# Changes to a minibinder against a Bacillales abortive phage infection protein

The target is an abortive phage infection protein from Bacillales.

Target sequence: MNKEEAYELLEQLKNGQVDEVIVSKDDFDLFRSVLTEREDFKHFRGIAGHYGKTVYQYLDEPRS

Starting binder sequence: SPELKAVLAELKAAGATKDQLLEASTLFQLAAFAKEMGDKDQVEDSTVQIFRLGKKVVPKAKARELLERVLKALGLEKYAPAINHQ

All structures and binding effects here are computed, and confirming them would take experiments.

## Trial 1: G38->E

What would you expect from G38->E in a binder loop?

Result: Expect roughly unchanged binding. G38 only grazes target K42 and S64. E38 hydrogen-bonds to K42 through its backbone, while binder E36 loses its salt bridge to target R32, so the effects may cancel. The parent sequence, meaning the best design so far, stays as it is unless a trial improves on it.

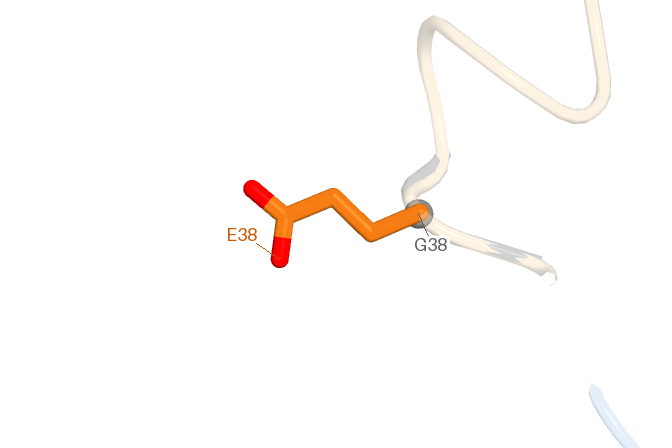
G38->E, with no target residue near enough to draw; close-ups show old side chains in gray, new ones in orange and target residues in blue. The close-ups each come from a single predicted structure, whose polar contacts are dashed; the description keeps to bonds found in a majority of the models.

## Trial 2: L27->A

Is L27->A, in binder helix 2, favourable or unfavourable?

Result: Predicted to be strongly favourable. L27 rests against target A48, which alanine hardly reaches. Binder E23 and Q49 now pack against A48, and Q49 hydrogen-bonds to its backbone. The smaller side chain probably lets these neighbours settle closer. This variant becomes the parent sequence.

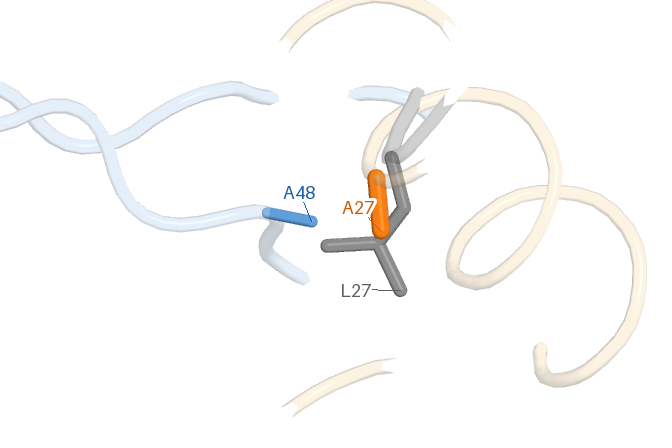
L27->A beside target A48.

## Trial 3: Q42->M

What is the binding consequence of Q42->M in binder helix 3?

Result: Reduced predicted binding. Q42 lies against target G46 and hydrogen-bonds to its backbone and to target R63. Methionine only brushes G46, and its lack of an amide for those bonds likely explains the decline.

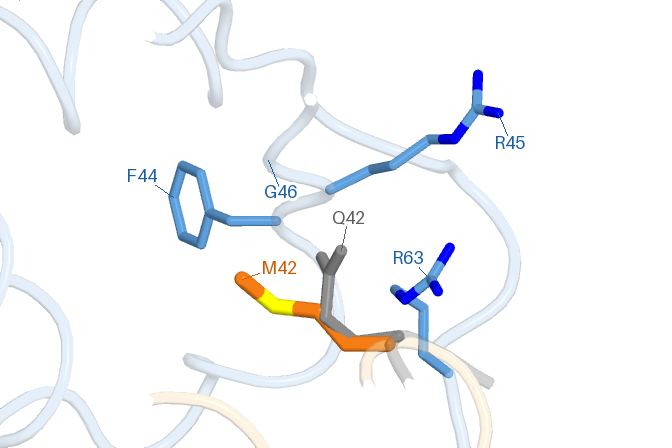
Q42->M with target F44, R45, G46 and R63.

## Trial 4: E23->Q/D39->R/D41->L

What would you expect if the binder carried E23->Q/D39->R/D41->L?

Result: Expect much weaker binding, with no reliable bound structure. In the parent sequence, E23 touches target A48, loop residue D39 lies near target K42 and R63, and D41 hydrogen-bonds with target R63 and S64. Trading two acids for arginine and leucine may suit this basic patch poorly, but no change is isolated.

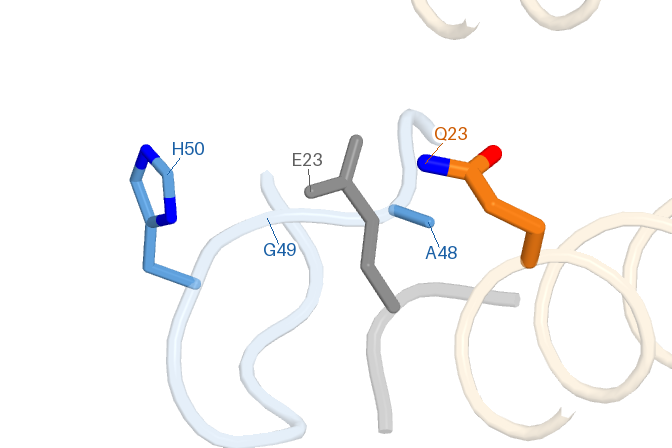
E23->Q laid onto the parent sequence's pose, with target A48, G49 and H50.

## Trial 5: Q42->D/Q49->M

Does Q42->D/Q49->M, in binder helix 3, favour or disfavour binding?

Result: Strongly unfavourable in the prediction. The two glutamines hydrogen-bond to the target backbone at G46 and A48, and the variant cannot be placed with confidence. Neither new side chain can donate a hydrogen bond, which may loosen the hold on this strand.

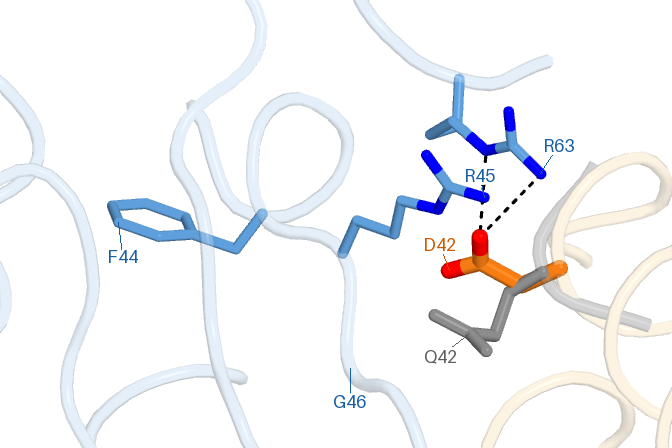
Q42->D with target F44, R45, G46 and R63.

## Trial 6: L22->F/D45->R

How does binding respond to L22->F/D45->R?

Result: Predicted binding falls sharply, and no dependable pose emerges. Binder L22 packs against target Y51, and binder D45 forms salt bridges with target R45 and R63. Arginine could repel that pair, or phenylalanine could crowd Y51; this trial cannot tell which.

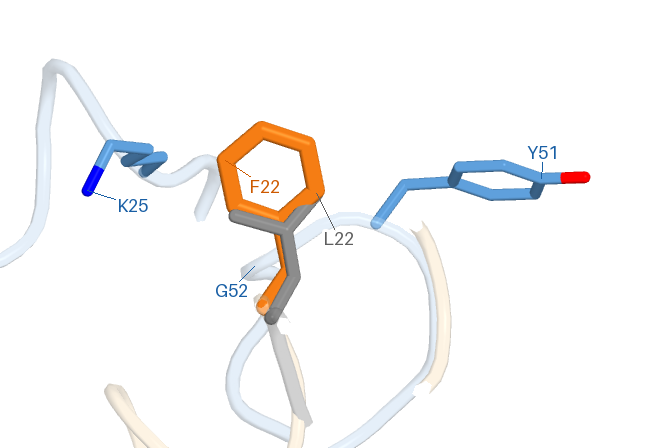
L22->F with target K25, Y51 and G52.

## Trial 7: D45->W

What should you expect from D45->W in binder helix 3?

Result: Expect much weaker binding. Tryptophan leans on target R45, but both salt bridges disappear, as does the backbone hydrogen bond between binder K40 and target S64. The bulky ring may disturb the fit of the target's tail.

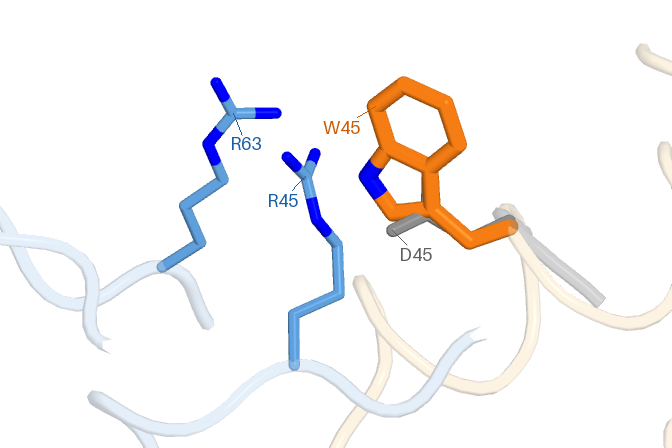
D45->W with target R45 and R63.

## Trial 8: L30->Y

Is L30->Y, in binder helix 2, favourable or unfavourable?

Result: Computed to be very unfavourable. L30 nestles among target F28, G46, I47, A48 and T54. Tyrosine keeps the first two and reaches target Y56 but gives up the rest, and binder D41 stops packing against target S64. The ring seems a poor shape for this largely nonpolar patch.

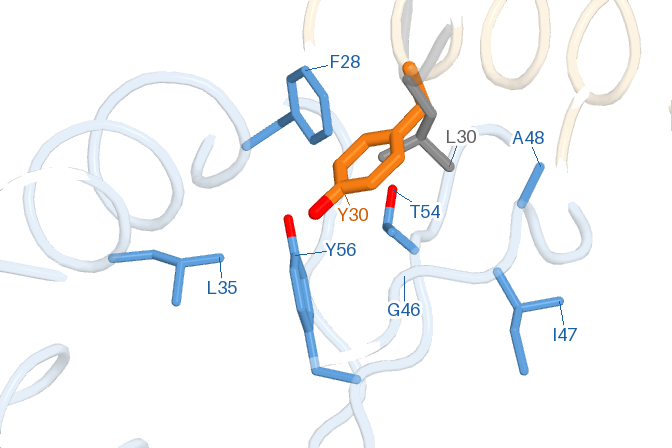
L30->Y with target F28, G46, I47, A48, T54 and Y56.

## Trial 9: E23->Q/K40->T/Q49->N

What does E23->Q/K40->T/Q49->N do to binding?

Result: Greatly reduced binding is predicted. Binder Q23 and T40 add hydrogen bonds to the target backbone at A48 and S64, respectively. However, T40 loses lysine's packing against S64, and the shorter N49 loses glutamine's bond and packing at A48. These losses may outweigh the new bonds, though the changes cannot be separated.

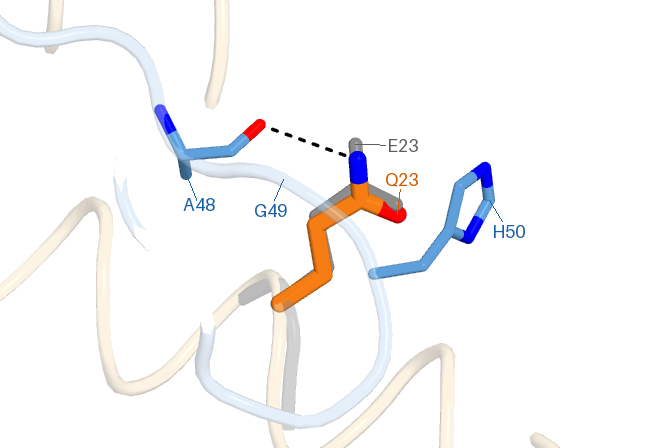
E23->Q with target A48, G49 and H50.

## Trial 10: D41->Q

What would you expect with D41->Q in binder helix 3?

Result: Expect about the same binding. Glutamine still lies against target R63 but drops aspartate's hydrogen bonds with R63 and S64. Binder K40 swaps one hydrogen bond to S64 for another, suggesting that the target's tail accepts several polar arrangements. The change is not kept.

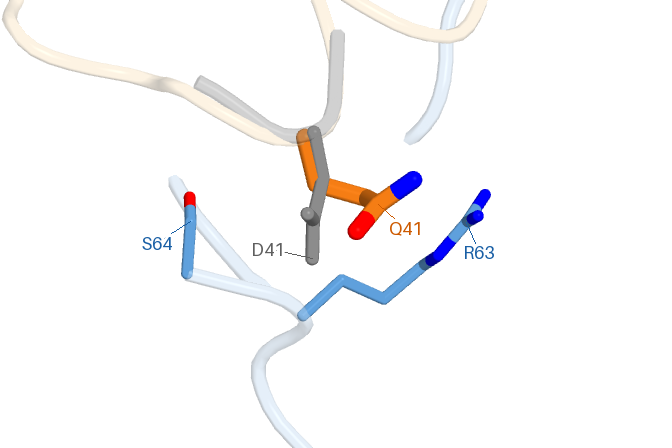
D41->Q with target R63 and S64.

## Trial 11: Q29->K/M37->D/E44->K

Would Q29->K/M37->D/E44->K help or hinder binding?

Result: It is predicted to help. In binder helix 2, M37 packs against target T36 and F41, whereas D37 forms a salt bridge with target R32, as does binder E36 again. Binder K29 keeps the contact with target F28, position 44 has no lasting contact either way, and L30 slips off target G46. Two acids around R32 plausibly explain the gain, though M37->D is not tested alone. All three changes enter the parent sequence.

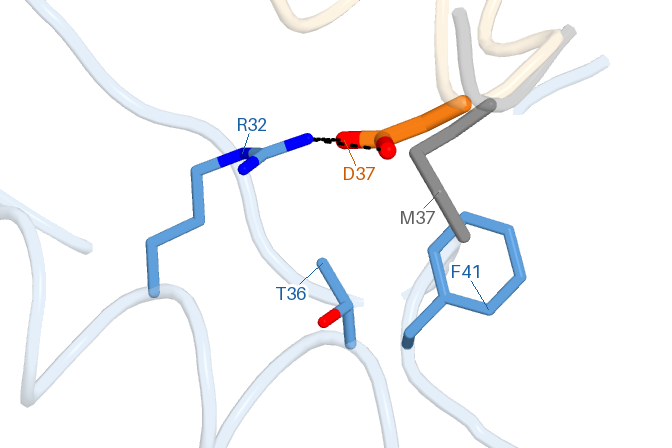
M37->D with target R32, T36 and F41.

## Trial 12: L30->A/D39->I

What is the binding consequence of L30->A/D39->I?

Result: Much lower predicted binding, without a trustworthy pose. Alanine is probably too small to replace binder L30 against target F28, I47, A48 and T54. Isoleucine also removes a loop charge near target K42 and R63, so either change could contribute.

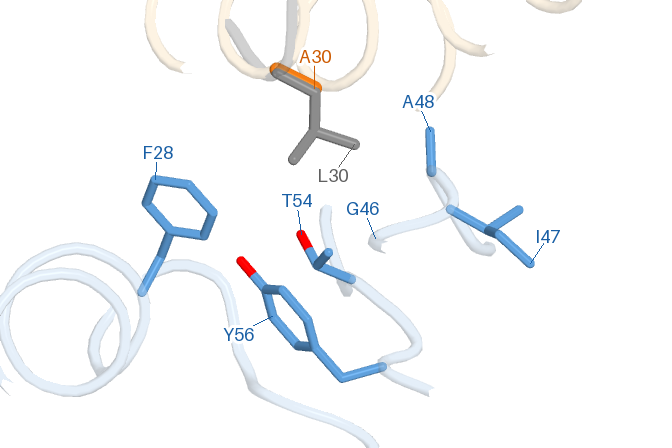
L30->A laid onto the parent sequence's pose, with target F28, I47, A48 and T54.

## Trial 13: L30->F/D41->E/D45->H

What would you expect if L30->F/D41->E/D45->H were applied?

Result: Expect far weaker binding, with the binder's placement uncertain. The changes affect L30's packing around target F28, D41's bonds to the target's tail, and D45's salt bridge with target R63. A poorly fitting ring at position 30 would echo the tyrosine result, but is not isolated here.

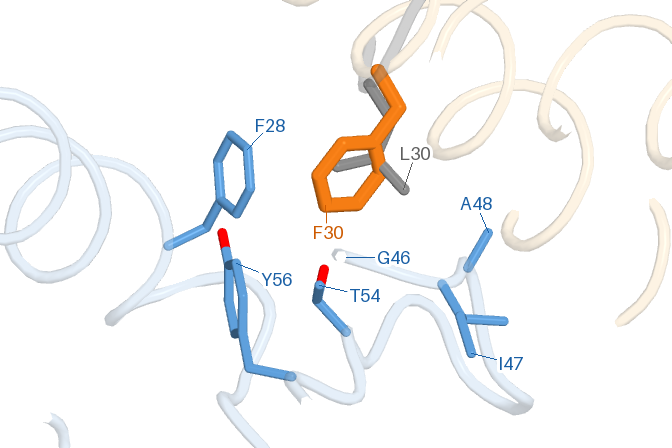
L30->F with target F28, I47, A48 and T54.

## Trial 14: F33->Y/D45->A

Is F33->Y/D45->A favourable or unfavourable?

Result: Favourable, as modelled. Binder Y33, in helix 2, sits against target F28 and R32 just as phenylalanine does. Binder A45 gives up the salt bridge to target R63 and only skims target R45. The contacts do not explain the gain, though that bridge appears dispensable here. Both changes join the parent sequence.

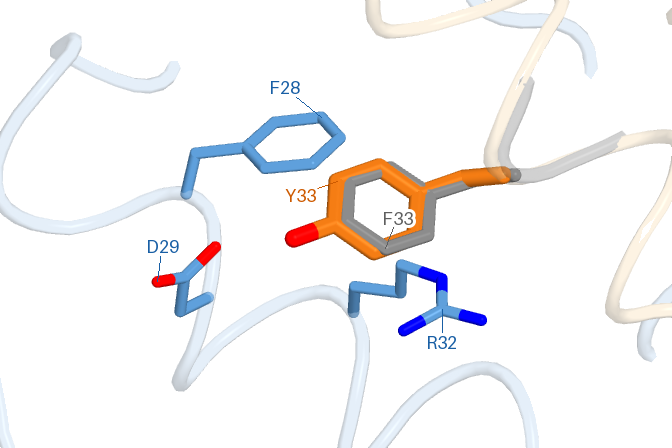
F33->Y with target F28, D29 and R32.

## Trial 15: K29->R/Y33->F

How does K29->R/Y33->F, in binder helix 2, affect binding?

Result: Computed binding is greatly reduced. Both positions keep their packing against target F28, position 33 still meets target R32, and binder R29 adds a salt bridge with target D29. The contacts leave the drop unexplained; the missing hydroxyl, the arginine or both could be responsible.

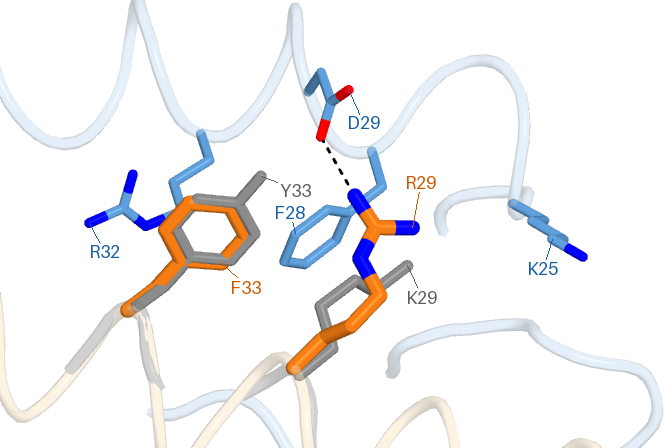
K29->R/Y33->F with target K25, F28, D29 and R32.

## Trial 16: Y33->H

What would you expect from Y33->H in the binder?

Result: Expect much weaker binding. The binder shifts, and histidine meets target K53 instead of F28 and R32. Binder E36 loses its salt bridge to R32, G38 its hydrogen bond to target K42, and Q42 its packing against target G46. The smaller, more polar ring probably cannot anchor helix 2 as well.

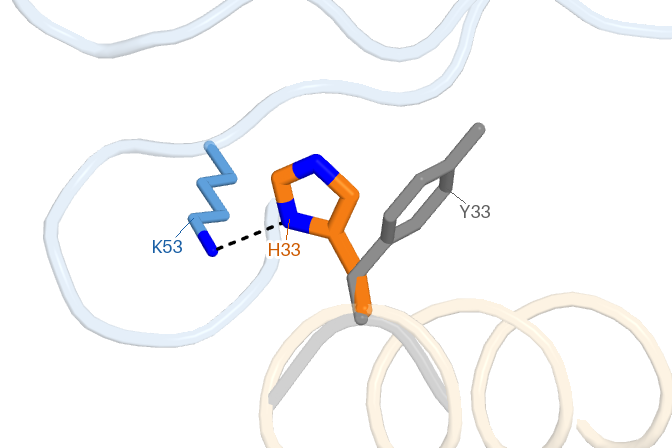
Y33->H with target K53, the old binder laid onto the new pose.

## Trial 17: L30->Q

Does L30->Q favour or disfavour binding?

Result: It is predicted to disfavour binding strongly. Glutamine touches target A48 and hydrogen-bonds to its backbone, but loses leucine's contacts with target F28, I47 and T54. Binder Q42 also stops packing against target G46. New polar links, from binder K29 and Y33 to target D29 and from binder K40 to target S64, apparently cannot replace the hydrophobic packing.

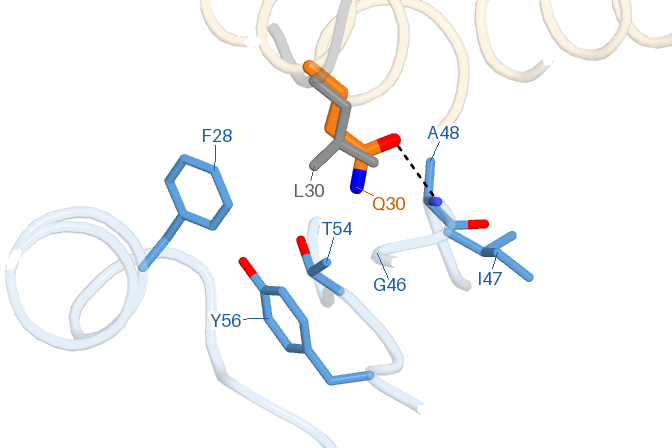
L30->Q with target F28, I47, A48 and T54.

## Trial 18: E23->Y/D41->L

What does E23->Y/D41->L mean for binding?

Result: A steep fall in predicted binding, with no convincing pose. Binder E23 rests against target G49, while D41 hydrogen-bonds to the backbone of target R63 and S64. Tyrosine may crowd the strand, or leucine may suit the polar tail poorly; neither is tested alone.

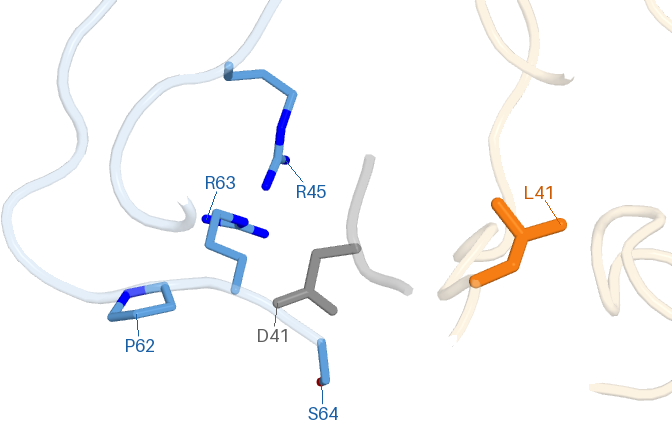
D41->L laid onto the parent sequence's pose, with target R45, P62, R63 and S64.

## Trial 19: D19->N/D37->G

What would you expect from D19->N/D37->G, at opposite ends of binder helix 2?

Result: Expect far weaker binding, with no reliable placement. Binder D19 hydrogen-bonds to target H50 and the backbone of Y51, and D37 pairs with target R32. Asparagine removes a charge, while glycine removes the salt bridge and may fray the helix. Their separate effects are unknown.

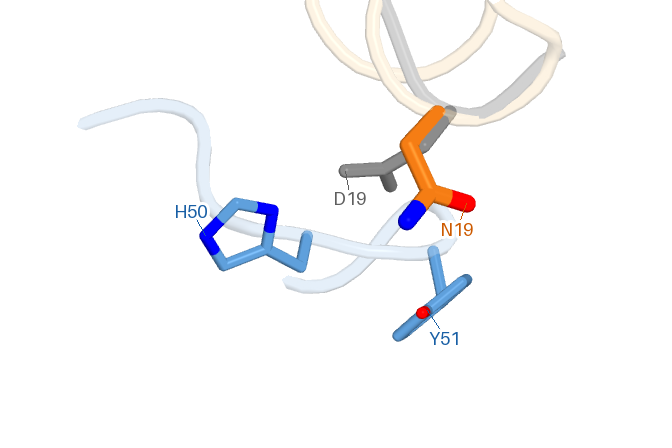
D19->N laid onto the parent sequence's pose, with target H50 and Y51.

## Which design ranks highest?

The trial 14 design carries L27->A/Q29->K/F33->Y/M37->D/E44->K/D45->A. It has a confidently modelled interface and is predicted to bind far better than the start.

Final binder sequence: SPELKAVLAELKAAGATKDQLLEASTAFKLAAYAKEDGDKDQVKASTVQIFRLGKKVVPKAKARELLERVLKALGLEKYAPAINHQ

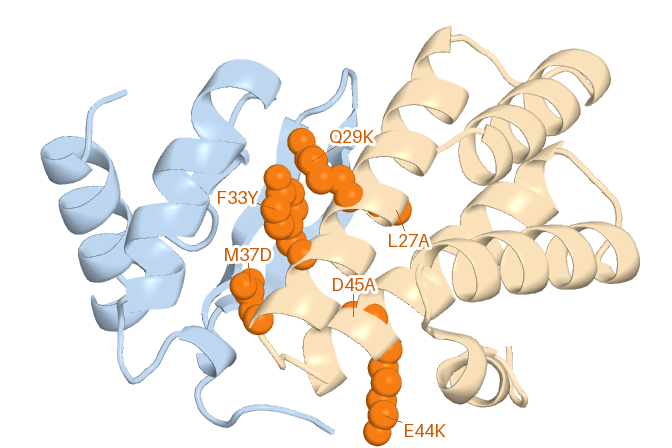
The final complex, with the target pale blue, the binder pale orange and side chains that differ from the start as orange spheres.

## What does this target want from a binder?

The predictions favour a hydrophobic centre on binder helix 2, with leucine at 30 against target F28, I47, A48 and T54, and a large aromatic at 33 against target F28 and R32. The best design has tyrosine there. Alanine is much preferred to leucine at 27, probably because it leaves room near target A48.

Around this centre, they favour polar side chains. Binder Q42 and Q49 bond to the target backbone at G46 and A48, and acids at 36 and 37 pair with target R32. Aspartate or glutamine at 41 meets the target's tail. Binder D19 and L22 cover target H50 and Y51, though neither is varied alone.

The predictions argue against tyrosine or glutamine at 30, histidine at 33, methionine at 42 and tryptophan at 45, where the smaller aspartate and alanine are accommodated. Leucine at 41 fares badly too, but is only tried in combinations. An added hydrogen bond or salt bridge is not enough to improve predicted binding when central packing is lost.